# Mutations in a minibinder against the AbiEi antitoxin

The target is AbiEi, a transcriptional regulator and antitoxin from a bacterial type IV toxin–antitoxin system.

Target sequence: MDIMNSILRSKQTVFTFKEVNLLTDGQTSPALMYRRISYYIKKGALISLRRGVYAKDKNYDKFELGNKIFIPSYISFETVLAKAGVVFQFYGQIFIATYLTREIKIGDQLYSYKKIKNQVLERTDHPTGIEHRGTYSIATPERAFLDVVYLSKDYHFDNLSALNWEKVFEILPIYENKQMEERVKKYYEYYRENR

Starting binder sequence: MSFAEFFTYVFKVLLSMIFFLLYYDDDDDDEDEEDLVLMLRSQLIEEMESSELVKNNPEKYKMMRELANDLEFMREFFKFGKENPELLQ

Modelled complex:
Amino acid sequence: MDIMNSILRSKQTVFTFKEVNLLTDGQTSPALMYRRISYYIKKGALISLRRGVYAKDKNYDKFELGNKIFIPSYISFETVLAKAGVVFQFYGQIFIATYLTREIKIGDQLYSYKKIKNQVLERTDHPTGIEHRGTYSIATPERAFLDVVYLSKDYHFDNLSALNWEKVFEILPIYENKQMEERVKKYYEYYRENR
Amino acid sequence: MSFAEFFTYVFKVLLSMIFFLLYYDDDDDDEDEEDLVLMLRSQLIEEMESSELVKNNPEKYKMMRELANDLEFMREFFKFGKENPELLQ
């Protein structure tokens, strides 16, 4: 029962198998840990969301789940931009940047993963615009804007005034992409002309 | 730790993860083999971020990251583990 007390006290709502094992000091064998987890799932004390990913209960944080299916990853694109008021369209899926492009459905939630090159995805020696909000990683609106421009040559944004353009240009060099830089400059000139 | 000992550690970790992925009894899992390979990769990344042997050793961290990013290697190692279940103990 010490494992369940640790899970219930944690601020996390979604756990990988490794994270559950670390709550027991990491000395429990995988076979024994698997049997313990299966026991808690059968008792309804823990929910299996997919193989190797578990939740405290049905009210788990869907951003945490999205962050743990493919690693590394961060919430980005239209999920961030819509909340920030940069785009006005509402999407039912959660958009995530990671190392591959894939769609996954867990329960009624669709997750849309979009590939970002590893040297951009995992950059650590420069301001990246990726934040840790306690239990998951998420792009700032400026990073999410740049991620969209990186993957799309012709995208319409509804409200460029919602972006901090100093942060946009601070982050932009990590993409090392001159054609992208020209597209970002065009969006910036449009913003300035239509303030 | 020598590089031979390091690679032995990495291979044992991967085989243990493959055993878990193949023999986890979740009846709702209808995942194809590529999904299991990607989950193996995710578990390897998680291990390298938490392992005291790796996380603060830049040379070994880089090597383990390069293995995880080599999806062809990950596919072939997964197939190897699947075809050699006696190694999984």

All structures and binding outcomes described here are computed predictions, not measurements.

## Round 1: Arg41Asn

Carrying Arg41Asn, the binder is predicted to bind worse than the baseline, initially the starting design. In helix 2, binder Arg41 hydrogen-bonds to the backbone of target Ile71 and rests against target Tyr99. Asparagine is probably too short to do both, and the variant cannot be placed reliably.

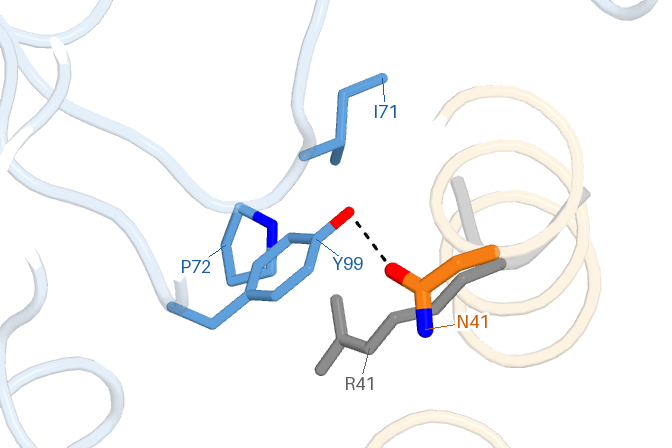
Arg41Asn near target Ile71, Pro72 and Tyr99, with the old side chain gray, the new one orange and target residues blue. The close-ups each come from a single predicted structure, whose polar contacts are dashed; the text follows the consensus of the predictions, so the two can differ.

## Round 2: Phe20Tyr, Asp29Pro and Glu46Asp

Under these mutations, predicted binding is worse. Binder Phe20, in helix 1, lies against target Phe17, Tyr34 and Gly52; Glu46 hydrogen-bonds to target Thr16; loop residue Asp29 is peripheral. With no dependable complex, the added hydroxyl, stiffened loop and shortened acid all remain possible causes.

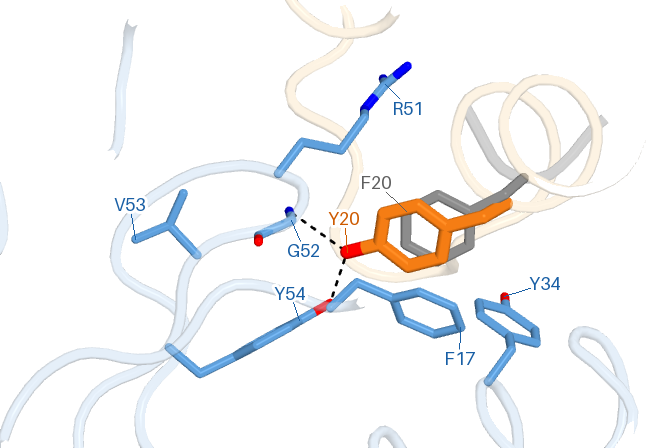
Phe20Tyr among target Phe17, Tyr34 and Gly52.

## Round 3: Asp32Gln, Glu34Phe and Ser42Trp

With these mutations applied, binding is predicted to be reduced. Binder Asp32 and Glu34 only graze target Arg102, whereas Ser42 hydrogen-bonds to the target backbone at Ile69 and Ile71. Tryptophan may be too bulky there, although the variant's placement is uncertain.

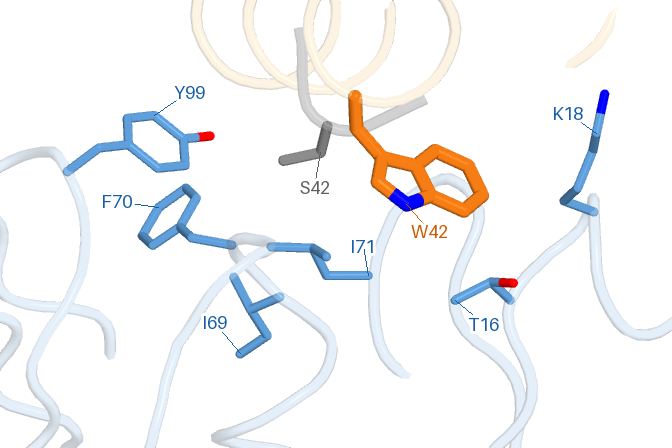
Ser42Trp beside target Ile69, Phe70 and Ile71.

## Round 4: Leu21Lys and Asp25Lys

This variant is expected to show weaker binding than the baseline. Binder Leu21 touches target Arg51 and makes a backbone hydrogen bond to it, while Asp25 skims target Tyr34. No trustworthy complex emerges, perhaps because the lysines bring positive charge near the arginine.

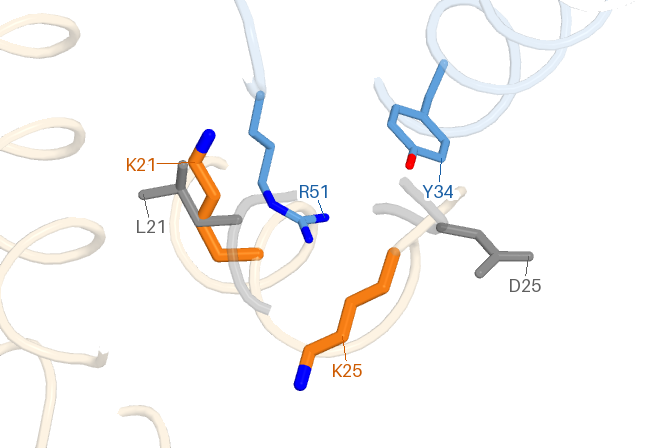
Leu21Lys and Asp25Lys near target Tyr34 and Arg51.

## Round 5: Leu21Val and Glu47Arg

It seems from the prediction that this variant binds less strongly, and its position is unresolved. Valine shortens the binder's reach toward target Arg51, while Glu47Arg replaces a salt-bridge partner of target Lys18 with a like charge. Either could be responsible.

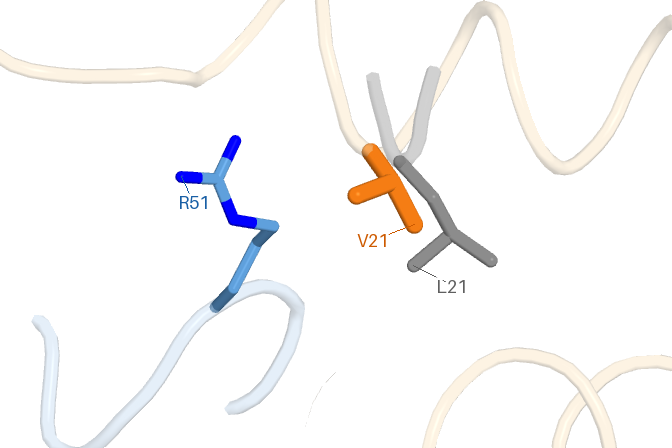
Leu21Val beside target Arg51.

## Round 6: Asp25Glu, Asp32Asn and Glu46Arg

Swap in these mutations and the binder is expected to end up weaker, with no well-defined complex. The binder's two loop aspartates make only marginal contact. Glu46Arg is the likelier cause, since it removes the acid bonded to target Thr16 and puts positive charge near target Lys18.

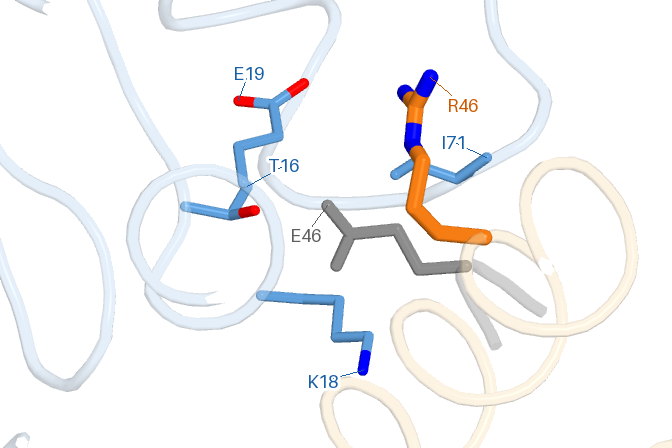
Glu46Arg near target Thr16, Lys18, Glu19 and Ile71.

## Round 7: Glu31Tyr and Ser50Thr

Carrying Glu31Tyr and Ser50Thr, the binder is predicted to bind far better. In its loop, Glu31 only brushes target Arg51, whereas Tyr31 lies against that residue and hydrogen-bonds to its backbone. In helix 2, Thr50 turns a glancing contact with target Leu22 into a steady one.

Aromatic rings pair well with arginine, and threonine's extra methyl suits leucine, so both may contribute. This variant becomes the baseline.

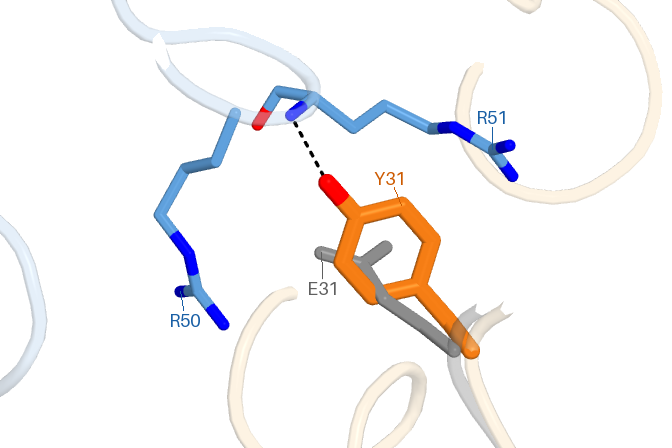
Glu31Tyr beside target Arg50 and Arg51.

## Round 8: Tyr24His and Asp27Tyr

Under this pair of loop mutations, computed binding is far worse. Binder His24 keeps tyrosine's contact with target Tyr34 and adds a hydrogen bond to target Tyr54. Binder Tyr27 touches target Arg51 but loses aspartate's hydrogen bond to its backbone. Losing that bond and a negative charge may matter, but the contacts hardly explain so large a decline.

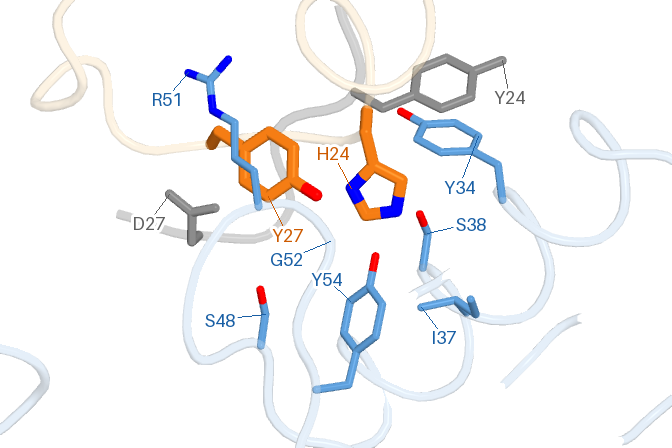
Tyr24His and Asp27Tyr near target Tyr34, Arg51 and Tyr54.

## Round 9: Asp35Tyr and Glu47Tyr

With these mutations applied, modelled binding is much reduced, and the binder has no reliable placement. Its Asp35 and Glu47 form salt bridges with target Arg102 and Lys18, respectively. Neutral tyrosine cannot replace either, which suggests that at least one charge pair is important.

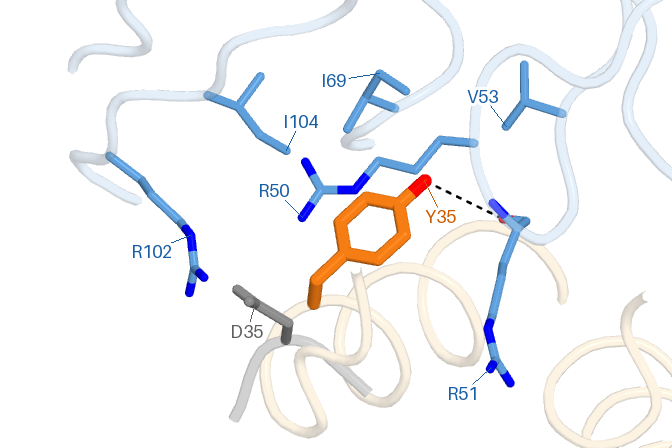
Asp35Tyr near target Arg50, Arg51 and Arg102.

## Round 10: Asp26Glu, Ser42Thr and Glu49Arg

This variant is predicted to show stronger binding, and it becomes the baseline. Binder Glu26 lies against target Ser38 and Ile41, giving up aspartate's hydrogen bond to the serine. Binder Thr42 keeps the bond to the target's Ile69 backbone and adds contact with Ile71, plausibly through its methyl group. Binder Arg49 just reaches target Ile71 and Pro72, where glutamate made no lasting contact. The individual contributions cannot be separated.

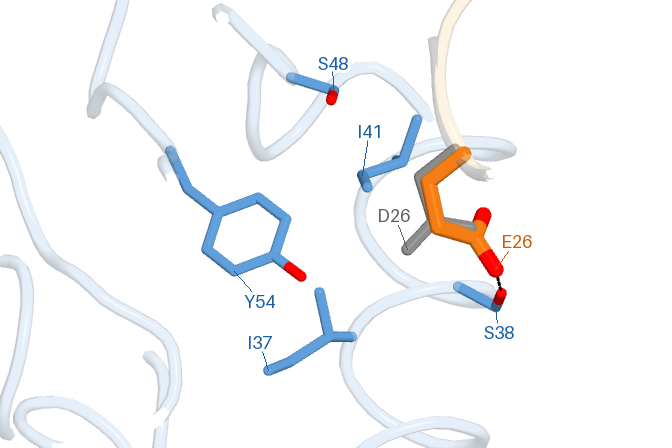
Asp26Glu beside target Ser38 and Ile41.

## Round 11: Glu26Leu

It seems that the Glu26Leu variant binds about as strongly as the baseline in the model, and it is not retained. Binder residue 26 trades contact with target Ser38 and Ile41 for a backbone hydrogen bond to target Tyr34. The loop appears able to rearrange, making an acid here dispensable.

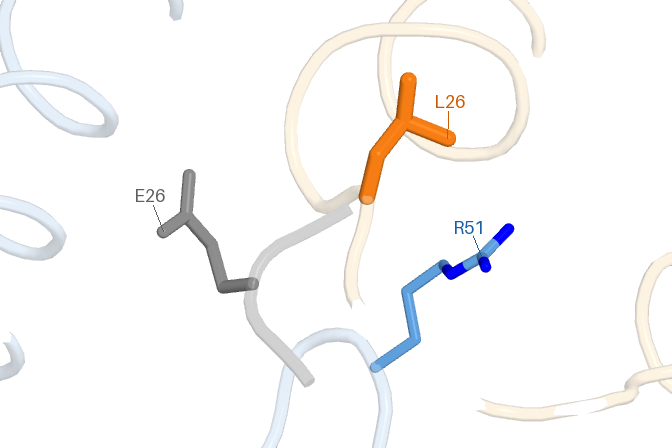
Glu26Leu near target Arg51, with the old binder laid onto the new pose.

## Round 12: Glu26His, Asp35Glu and Leu36Glu

Swap in these three and the binder ends up weaker in the prediction. Its Glu35 forms salt bridges with target Arg50 and Arg102, and Glu36 with target Arg51. However, His26 leaves target Ser38 and Ile41, and binder Asp27 and Tyr31 lose their bonds to the Arg51 backbone. The added salt bridges do not bring a net gain, and no single cause stands out.

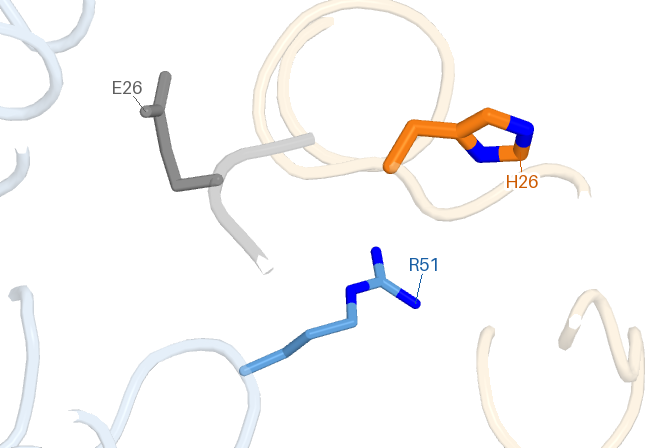
Glu26His near target Arg51, with the old binder laid onto the new pose.

## Round 13: Phe20Asp and Leu38Arg

Carrying these mutations, the binder is expected to bind far worse, and no credible complex is obtained. Its Phe20 rests on target Tyr34, and Leu38 nestles against target Phe70, Leu100 and Arg102. Putting charges into these largely hydrophobic contacts is probably costly.

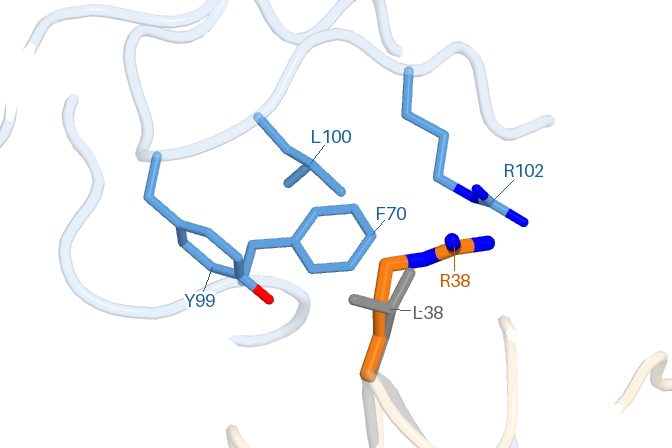
Leu38Arg near target Phe70, Leu100 and Arg102, with the variant laid onto the earlier design's pose.

## Round 14: Leu36Met, Arg41Gly and Glu46Asp

Under these mutations, predicted binding is far worse, and the binder shifts position. Its Met36 gains contact with target Arg51, and Asp46 exchanges the bond to target Thr16 for a salt bridge with Lys18. Binder Gly41 loses the bond to the target's Ile71 backbone and most contact with Tyr99. Together with round 1, this suggests that arginine helps anchor helix 2.

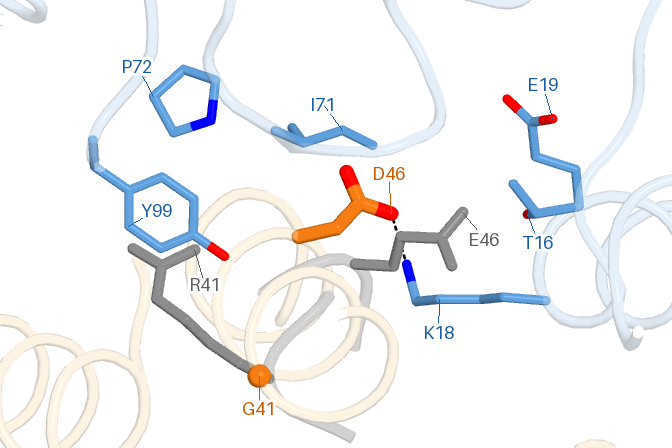
Arg41Gly and Glu46Asp near target Thr16, Lys18, Ile71 and Tyr99.

## Round 15: Arg65Tyr

With Arg65Tyr applied, computed binding is greatly reduced. In helix 3, binder Arg65 now only skims target Glu122, its salt-bridge partner in the starting design; tyrosine makes no persistent contact. Elsewhere, binder Glu46 and Thr50 lose contact with target Thr16 and Leu22. Lost charge attraction may contribute, but the local contacts do not explain the size of the effect.

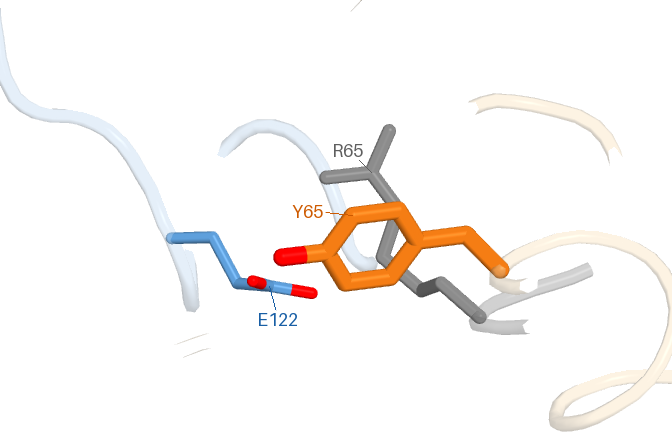
Arg65Tyr near target Glu122.

## Round 16: Gln43Met

The Gln43Met variant is predicted to bind more strongly, and it becomes the baseline. Neither side chain at this helix 2 position steadily touches the target, so the effect is probably indirect. Binder Tyr24 and Asp25 gain hydrogen bonds to target Ser48 and Tyr34, respectively, while Asp27 and Tyr31 lose theirs to the target's Arg51 backbone.

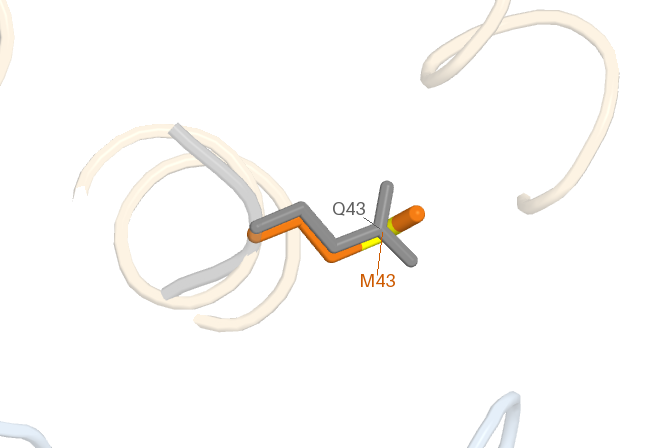
Gln43Met, with no target residue close enough to be drawn.

## Round 17: Thr42Asn and Met43Leu

It seems from the prediction that this variant binds less strongly. Binder Asn42 keeps threonine's contacts and adds a hydrogen bond to the target's Ile71 backbone, while Leu43, like methionine, stays off the interface. Binder Tyr24, however, loses target Ser48, Arg51 and Tyr54. That distant change may matter, but cannot be assigned to either mutation.

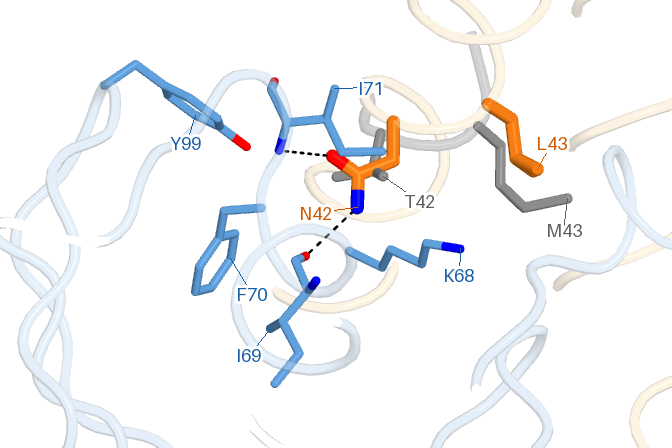
Thr42Asn and Met43Leu near target Ile69, Phe70 and Ile71.

## What the target wants from a binder

The best design is that of round 16, carrying Asp26Glu, Glu31Tyr, Ser42Thr, Gln43Met, Glu49Arg and Ser50Thr. Its interface is modelled with confidence, and its predicted binding is far better than the starting design's.

Final binder sequence: MSFAEFFTYVFKVLLSMIFFLLYYDEDDDDYDEEDLVLMLRTMLIEEMRTSELVKNNPEKYKMMRELANDLEFMREFFKFGKENPELLQ

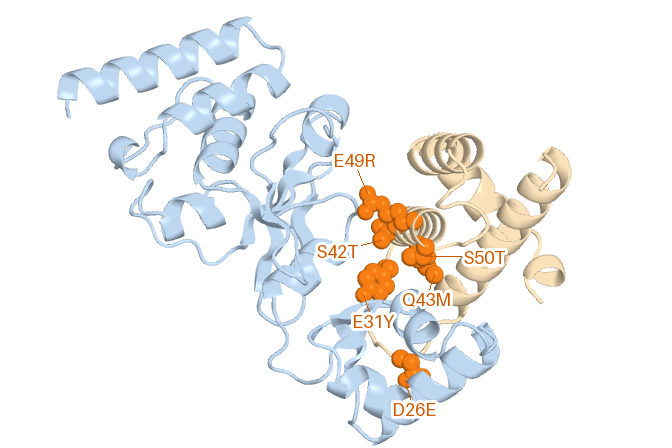
The final complex, with the target pale blue, the binder pale orange and side chains that differ from the start as orange spheres.

The predictions favor a binder whose helix 2 combines hydrophobic contact with bonds to the target backbone. Binder Leu38 sits against target Phe70 and Leu100, Arg41 bonds to the Ile71 backbone, and a compact Thr42 bonds to that of Ile69. Acids at binder positions 35, 46 and 47 meet target Arg102, Thr16 and Lys18, respectively, while Thr50 covers target Leu22.

In helix 1 and the loop, the models favor aromatic binder residues at 20 and 24 against target Tyr34, and Tyr31 with Asp27 beside target Arg51. Binder position 26 accepts glutamate or leucine, and Met43 appears to help indirectly.

Single mutations argue against replacing binder Arg41 with asparagine or Arg65 with tyrosine. Combined mutations argue, less directly, against charges at binder positions 20 and 38, bulk at 42, lysines near target Arg51, and removal of the acids at 35, 46 and 47. An extra hydrogen bond or salt bridge does not by itself ensure better predicted binding.